Client: The target is a CENP-V/GFA domain-containing protein from Pseudomonadota.

Target sequence: MIYRGACHCGAVHAEYETNQPVRLRHDGCGFCSSRGVKSASDPEGRLTLTSSQSFNRYRFGHKTTDFLICPDCGTYVATHMQGPHGPIGVINVVGLQIGALKHLPATLTSLEGESAEERLMRRAARWTPMTLREIGR

Starting minibinder sequence: GEQVVEEFLRELARFQRAAGRMYLYMLWELRQQLEALRRAGQATGRAIAETAQGSWQRFERVFQREFREFLRDFARRHQ

Folding the sequences together gives this model.
């Protein structure tokens, strides 16, 4: 199944491919919860983001992950970090307005006591292989 | 329908590949840490062994937690 979405202004487009049922999650951090984020990933899927401009890249906490934000409309669309086989990330199905997914229920994810390093290992296991295509650069 | 055992083995194979990604990340992280020791002139045998032991212990904790979550989630979905 290939799911397609875009940010509010259309400058960023996403294509999310998975052969698994999509199960959404709420990340417990303040950045995600304040924005109503519902996250999806598949370590054996594929994520492509295409943008007509360079992303705004926001980092906080341990600063190991870029939170990709549309420079025009300010929509948070996906995370991006380096994984063991190249870039990996998680989509925000609400920010990308993915109609087939955005209304599905999400489960709260809480990993009490997780270290920064343990978090990166978990992400390597769960996040989606991804490609950024910044057209006009 | 499909047998529950057959579904478990399919999902276990996916978990095994996920564990492989965790292991490769551990090795990549360890390499970065060892290069930092070398650049600082601190790459003694003891420092190397302690660094590798720490990386392995973190991998073990994450693996155990992820496997338990995998089993719990499977049991919940298949009663």
């Amino acid at each position: 199944m290939i799911y397609r979405g875009a940010c509010h202004c259309g400058a960023v487009h996403a294509e999310y491919e998975t052969n698994q049922p999509v199960r959404l999650r709420h990340d417990g951090c303040g950045f995600c919860s304040s924005r109503g984020v519902k996250s999806a990933s598949d370590p054996e899927g594929r994520l492509t983001l295409t943008s007509s401009q360079s992303f705004n890249r926001y980092r906080f906490g341990h600063k190991t992950t870029d939170f990709l934000i549309c420079p025009d409309c300010g929509t948070y669309v996906a995370t991006h970090m380096q994984g063991p086989h190249g870039p990996i990330g998680v989509i925000n199905v609400v920010g990308l307005q993915i109609g087939a997914l955005k209304h599905l229920p999400a489960t709260l994810t809480s990993l009490e006591g997780e270290s920064a390093e343990e978090r990166l290992m978990r992400r390597a296991a769960r996040w989606t292989p991804m490609t950024l295509r910044e057209i006009g650069r | 329908g499909e047998q529950v055992v057959e579904e478990f083995l399919r999902e276990l194979a996916r978990f095994q590949r996920a564990a492989g990604r965790m292991y490769l990340y551990m090795l990549w992280e360890l390499r970065q840490q060892l290069e930092a020791l070398r650049r600082a002139g601190q790459a003694t045998g003891r420092a190397i062994a302690e660094t590798a032991q720490g990386s392995w212990q973190r991998f073990e904790r994450v693996f155990q937690r992820e496997f338990r979550e995998f089993l719990r989630d499977f049991a919940r979905r298949h009663q």

Consultant: Every structure and outcome here is a computed prediction, not a laboratory measurement.

Client: The first design edits the binder from M to F at position 22 and Y to E at position 25. M22 touches target M121 and A125; Y25 touches target L120, M121 and A124. What's that likely to do to binding?

Consultant: Likely diminish it greatly, so the starting sequence remains our baseline. No reliable bound arrangement emerges. Added bulk or a charge against this hydrophobic patch could be responsible.

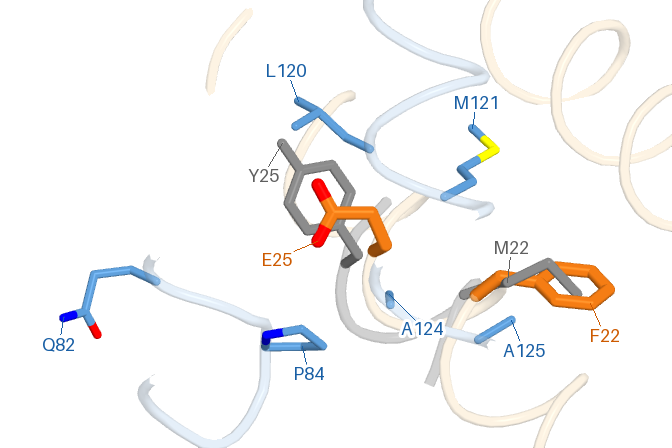
M to F at position 22 and Y to E at position 25 near target L120, M121, A124 and A125, with old side chains gray, new ones orange and target residues blue. In every panel, a dashed line is a polar contact in that particular model; the description keeps to bonds found in a majority of the models.

Client: Next is R to Y at position 61 and R to A at position 77. R61 forms a salt bridge with target E118; R77 lies near target R23. True or false: binding changes very little.

Consultant: False; predicted binding deteriorates. Y61 rests against E118 without pairing charges, and A77 has no stable contact. Losing the bridge may outweigh any relief from repulsion.

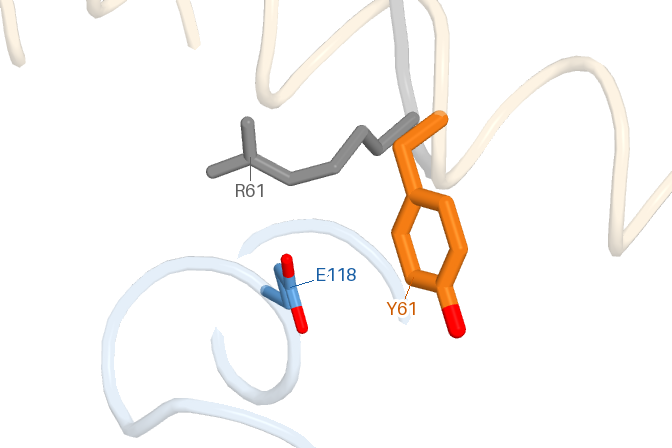
R to Y at position 61, beside target E118.

Client: Would I regret ordering R to Q at position 21, R to K at position 58 and F to N at position 59? On the target, R21 contacts P43 and the A124 backbone, R58 meets E117 and E118, and F59 meets M121.

Consultant: Probably; modelled binding gets worse. Q21 hydrogen-bonds to target H85 and touches A124, K58 keeps only E118, and N59 still meets M121. The lost backbone bond or a polar group against methionine might explain it.

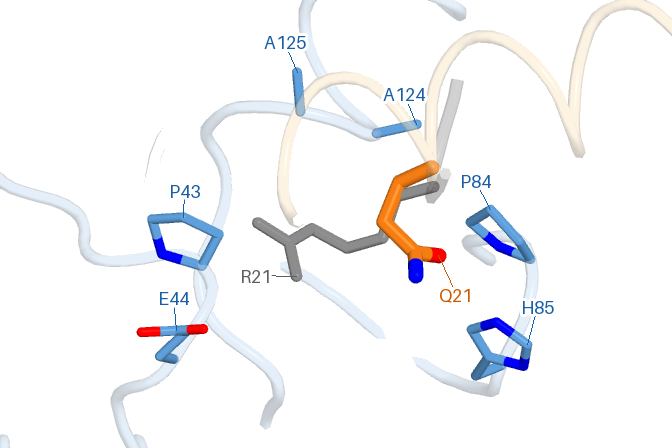
R to Q at position 21, near target P43, H85 and A124.

Client: Binder R14 touches target Q20 and bridges to D42 and E44. Does R to Q at position 14 make a stronger binder than the baseline?

Consultant: No, it's predicted to be equivalent, so the baseline stays. Q14 hydrogen-bonds to Q20, and those salt bridges appear dispensable here.

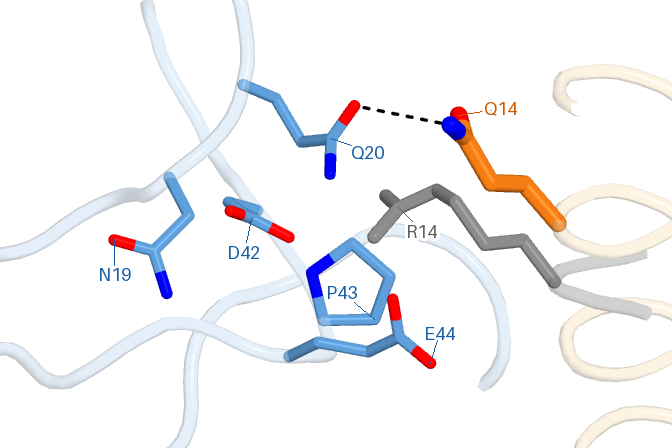
R to Q at position 14, near target Q20, D42 and E44.

Client: I only have budget for improvements. Does L to P at position 24, with E to Q at position 66 and R to E at position 77, qualify? L24 touches target H85, E66 touches target R122 and bridges to R126, and R77 neighbors target R23.

Consultant: It doesn't; computed binding is flat. P24 loses its contact, Q66 leans on R126, and E77 bridges to R23. Binder E69 picks up the R126 bridge, so gains may offset losses.

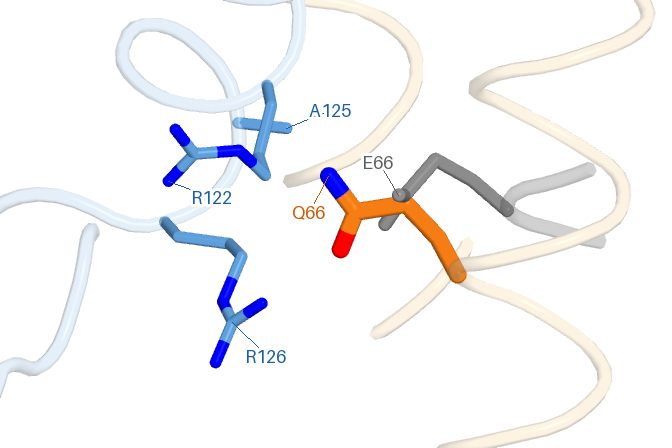
E to Q at position 66, near target R122 and R126.

Client: I'm considering R to S at position 14, R to M at position 21 and L to V at position 24. Their current target partners are Q20, D42 and E44 for R14, P43 and A124 for R21, and H85 for L24. Better or worse?

Consultant: Worse; predicted binding drops. S14 only grazes Q20, M21 meets H85, and V24 meets target P84. Since position 14 can spare its bridges, I suspect the lost bond from R21 to the A124 backbone, though that edit isn't isolated.

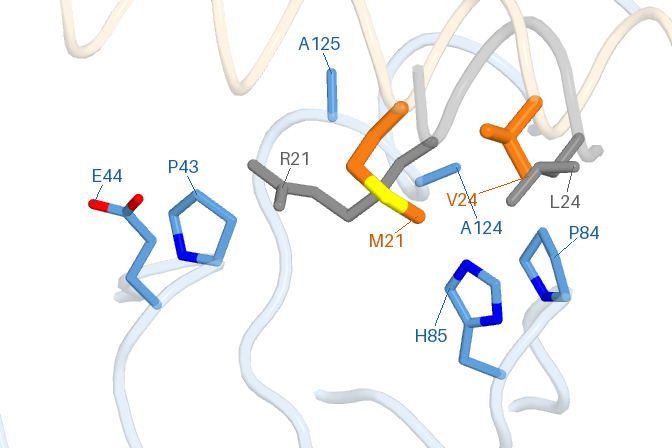
R to M at position 21 and L to V at position 24, near target P84, H85 and A124.

Client: Binder E29 lies against target E117. What's E to S at position 29 likely to do to binding?

Consultant: Likely enhance it greatly, and this becomes the baseline. S29 hydrogen-bonds to E117, as does binder S55, while binder R58 gains a salt bridge to it. Replacing an acid with a small hydroxyl probably removes repulsion and lets these partners gather around the target's glutamate.

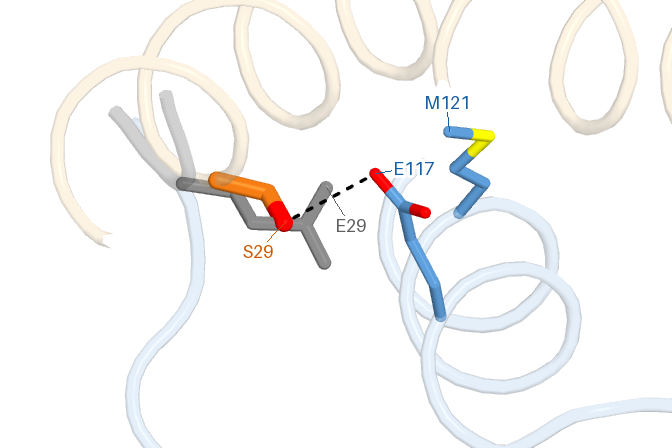
E to S at position 29, near target E117 and M121.

Client: Binder R58 now bridges to target E117 and touches E118. True or false: R to K at position 58 changes binding very little.

Consultant: True, as modelled. K58 keeps the same contacts, suggesting that either long, positive side chain serves. The baseline keeps arginine.

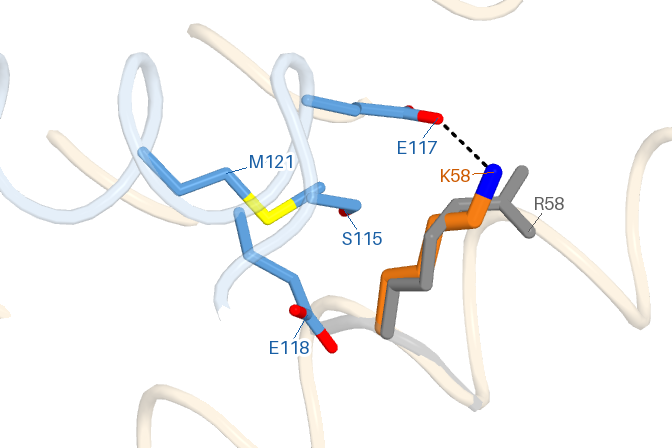
R to K at position 58, near target E117 and E118.

Client: Binder M26 rests on target M121. Is M to E at position 26 something I'd regret ordering?

Consultant: Probably; expected binding gets worse. E26 still reaches M121, but binder S29 and S55 lose their hydrogen bonds to target E117. A carboxylate likely suits the methionine poorly and may unsettle the nearby acid.

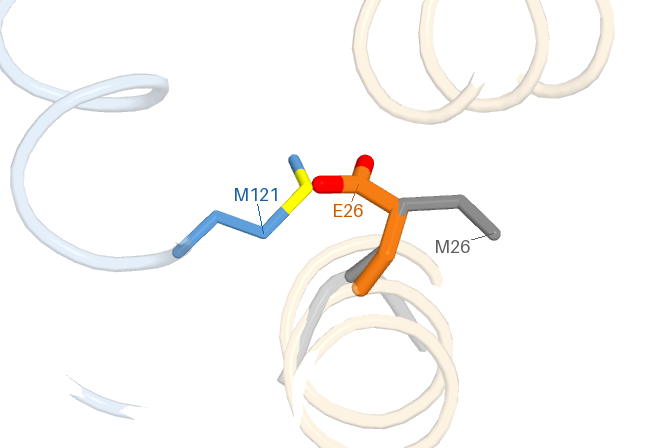
M to E at position 26, beside target M121.

Client: Binder S29 hydrogen-bonds to target E117, which binder Q33 only brushes. Does S to K at position 29 with Q to K at position 33 make a stronger binder?

Consultant: No, weaker in the prediction. K33 bridges to E117, but K29 hardly touches it and binder S55 loses its bond. Opposite charge apparently doesn't replace the close fit of the serines.

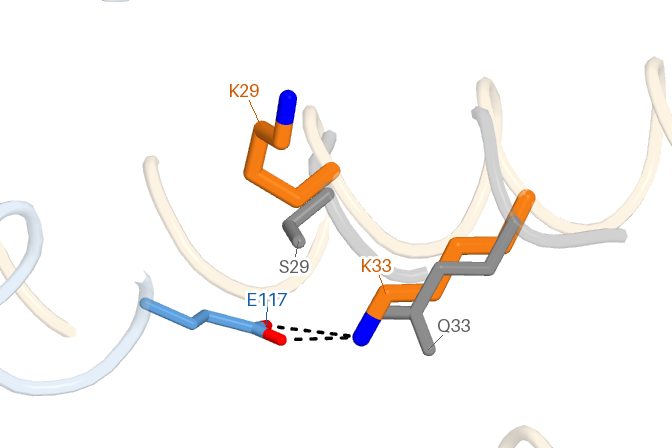
S to K at position 29 and Q to K at position 33, beside target E117.

Client: Does R to Q at position 14, with V to D at position 62 and E to W at position 66, qualify for my budget? R14 contacts target Q20, D42 and E44; V62 sits against target E118, M121 and R122; E66 bridges to target R126.

Consultant: It doesn't; predicted binding falls sharply. There is no trustworthy complex to inspect. The edit at 14 is tolerated alone on the earlier baseline, so suspicion falls on placing an acid beside E118 and M121, replacing the R126 bridge with a bulky ring, or both.

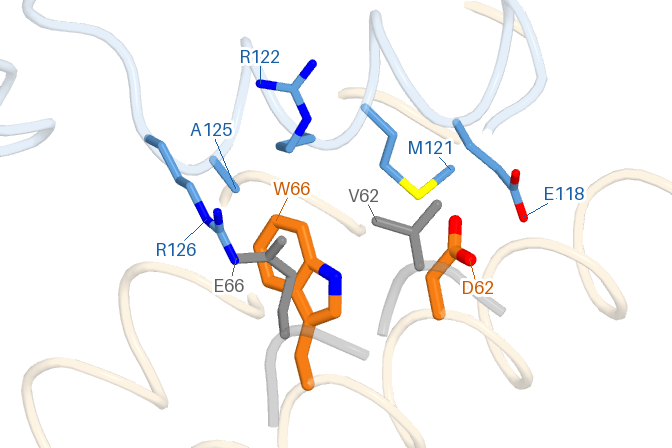
V to D at position 62 and E to W at position 66, near target E118, M121, R122 and R126.

Client: I'm deciding whether to order L to D at position 24 with Y to V at position 25. L24 skims target P84 and H85; Y25 presses on target L120 and M121. Better or worse than the baseline?

Consultant: Better; modelled binding improves, and both edits carry forward. D24 hydrogen-bonds to H85, while V25 keeps L120 and M121 and adds P84. The polar bond, the more compact hydrophobic side chain, or both may help.

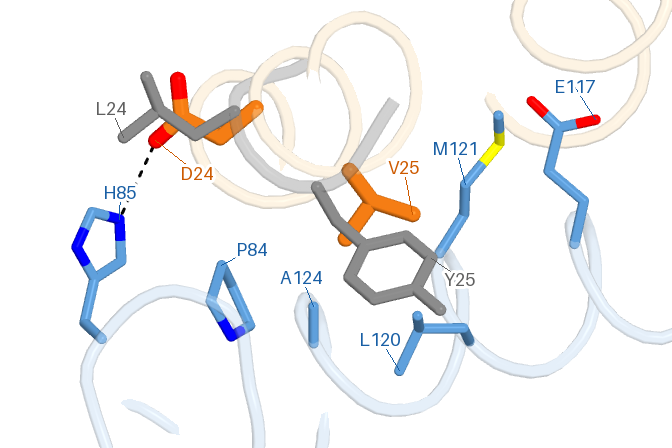
L to D at position 24 and Y to V at position 25, near target P84, H85, L120 and M121.

Client: What are R to V at position 14 and R to Q at position 21 likely to do to binding? R14 contacts target Q20, D42 and E44, and R21 hydrogen-bonds to the target's A124 backbone.

Consultant: Likely diminish it. V14 makes only glancing contact, and Q21 trades the backbone bond for one to target H85. Every design replacing R21 fares worse, which suggests its reach and charge matter, although other edits always accompany it.

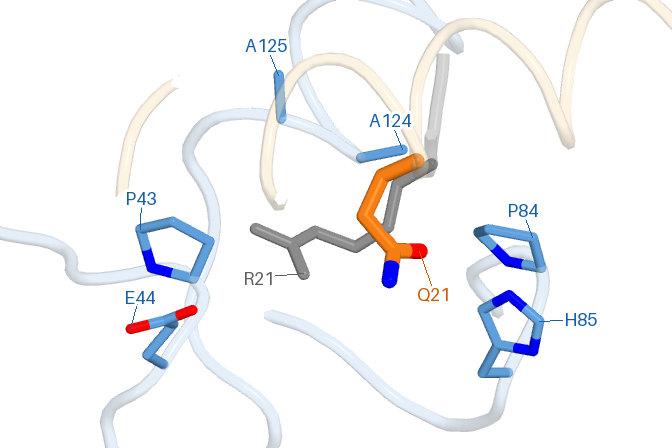
R to Q at position 21, near target E44, H85 and A124.

Client: Binder R61 bridges to target E118; binder R65 bridges to target E114 and touches L111. True or false: R to P at position 61 with R to L at position 65 changes binding very little.

Consultant: False; computed binding deteriorates severely. Neither new residue holds a contact, so both bridges to this acidic stretch disappear. Proline may also distort the binder's second helix.

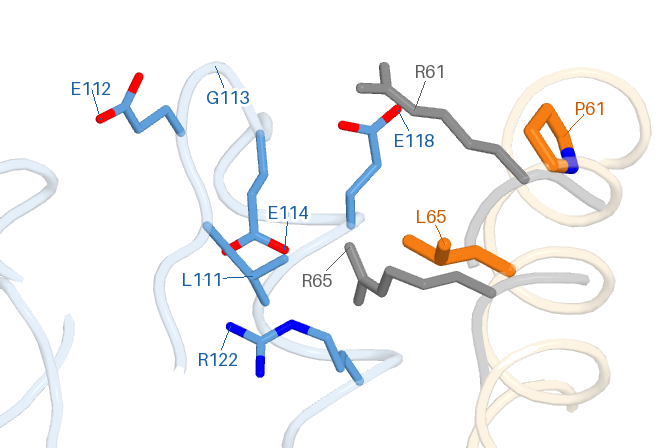
R to P at position 61 and R to L at position 65, near target L111, E114 and E118.

Client: Would I regret M to F at position 22, F to Y at position 59 and R to K at position 77? M22 touches target M121 and A125, F59 also meets M121, and R77 sits near target R23.

Consultant: Probably; predicted binding gets much worse. All three keep their neighbors, so the contacts don't explain it. Both designs with F22 fare badly, hinting that a rigid ring fits less well than flexible methionine, but neither isolates it.

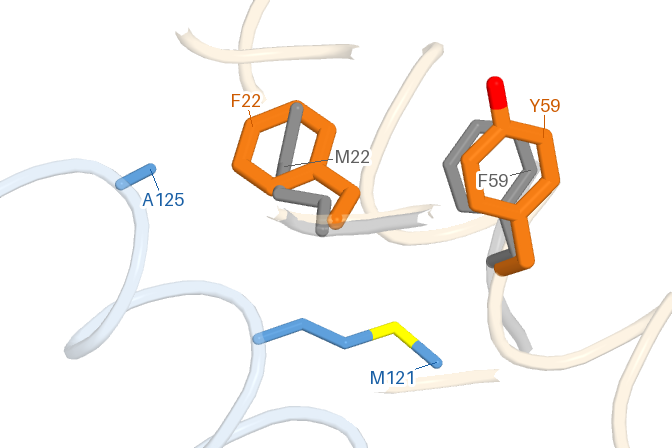
M to F at position 22 and F to Y at position 59, near target M121 and A125.

Client: Binder R72 has no lasting target contact. Does R to E at position 72 make a stronger binder?

Consultant: No, equivalent by prediction, and the baseline stands. E72 also stays clear of the target, which probably explains the tolerance. Binder E69 gains a bridge to target R126 without evident benefit.

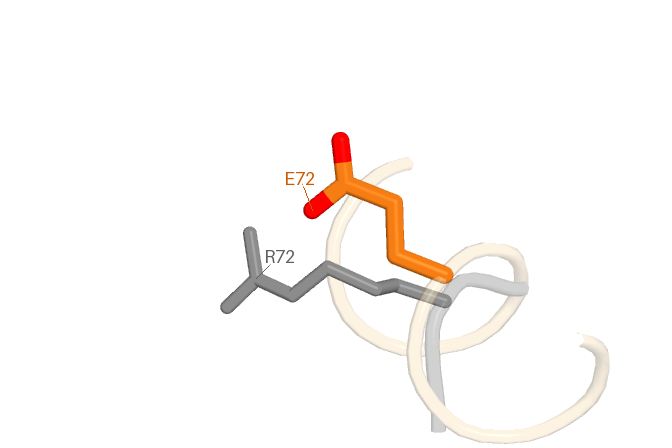
R to E at position 72, with no target residue close enough to draw.

Client: Does V to W at position 25, with W to V at position 28 and V to R at position 62, earn a place in my budget? V25 touches target P84, L120 and M121, W28 grazes L120, and V62 meets target E118 and M121.

Consultant: It doesn't; expected binding goes far down. W25 spreads onto target G83 and A124, and V28 loses contact. R62 bridges to target E114 but approaches the target's positive R122 and R126, while binder S29 loses target E117. Crowding and repulsion plausibly outweigh the added contacts.

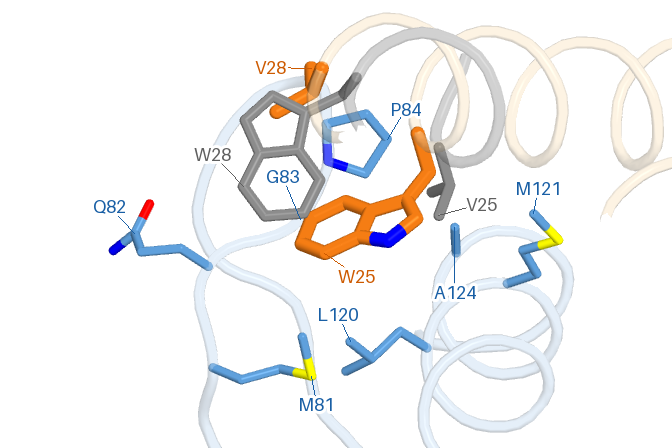
V to W at position 25 and W to V at position 28, near target G83, P84, L120 and M121.

Client: I'm weighing V to A at position 25, Q to R at position 53 and R to E at position 72. Only V25 steadily touches the target, at P84, L120 and M121. Better or worse?

Consultant: Better; predicted binding improves, and all three edits join the baseline. A25 keeps those partners, while R53 and E72 make no steady contact. Binder D24 settles against target P84 and H85, and binder R21 bridges to target E44. Alanine may allow a closer approach, though it can't take sole credit.

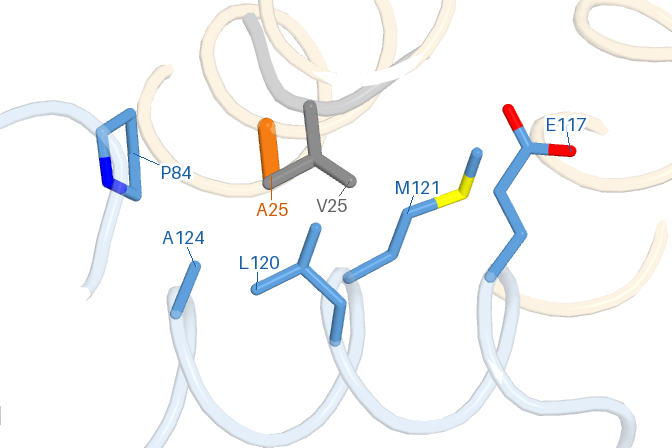
V to A at position 25, near target P84, L120 and M121.

Client: What are M to R at position 26, R to H at position 58 and R to M at position 65 likely to do to binding? M26 touches target M121, R58 bridges to target E117, and R65 bridges to target E114.

Consultant: Likely diminish it. R26 still meets M121, H58 hydrogen-bonds to target E117 and E118, and M65 just brushes target L111. Losing the bridges or putting charge against methionine could each contribute.

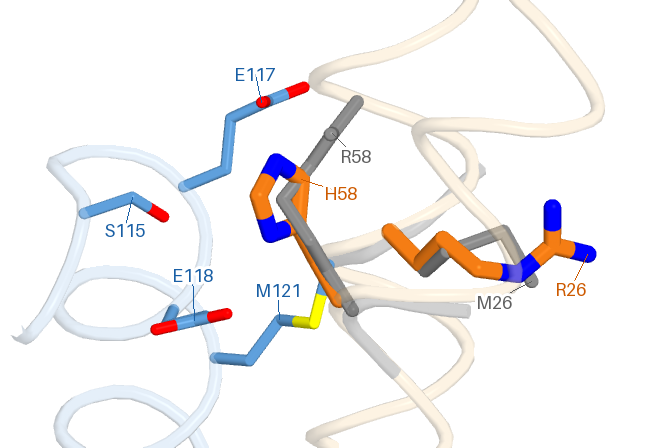
M to R at position 26 and R to H at position 58, near target E117, E118 and M121.

Client: Which design comes out best overall?

Consultant: The one combining L to D at position 24, Y to A at position 25, E to S at position 29, Q to R at position 53 and R to E at position 72. Its interface is confidently modelled, and its predicted binding is far better than the start's.

Final sequence: GEQVVEEFLRELARFQRAAGRMYDAMLWSLRQQLEALRRAGQATGRAIAETARGSWQRFERVFQREFREFLEDFARRHQ

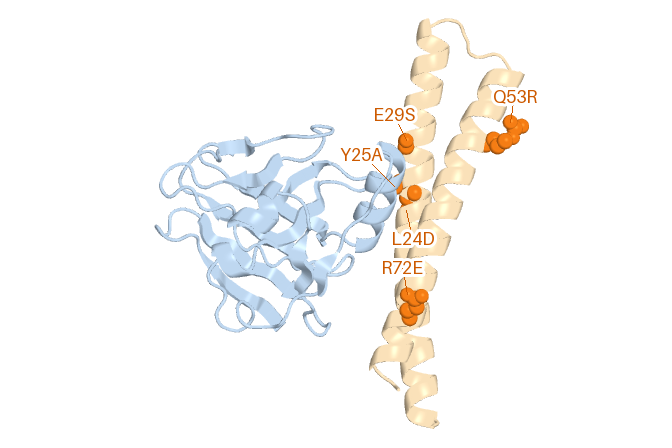
The final complex, with the target pale blue, the binder pale orange and side chains that differ from the start as orange spheres.

Client: So what does this target want from a binder?

Consultant: The predictions favor a hydrophobic surround for target M121, supplied by binder M22, M26, F59 and V62, with a small nonpolar residue at 25. The clearest single preference is serine over glutamate at binder position 29, facing target E117.

Around that center, they favor positive binder residues at 58, 61 and 65 for target E117, E118 and E114, with lysine acceptable at 58. The best design also keeps binder R21, reaching target E44 and A124, and uses binder D24 to hydrogen-bond with target H85. Binder position 14 tolerates glutamine, and 72 tolerates charge reversal.

The predictions disfavor designs that put charge against target M121, add large rings at binder positions 22 or 25, or strip the bridges to the acidic stretch. Much of that rests on combined edits, so it is firmer for regions than for single residues.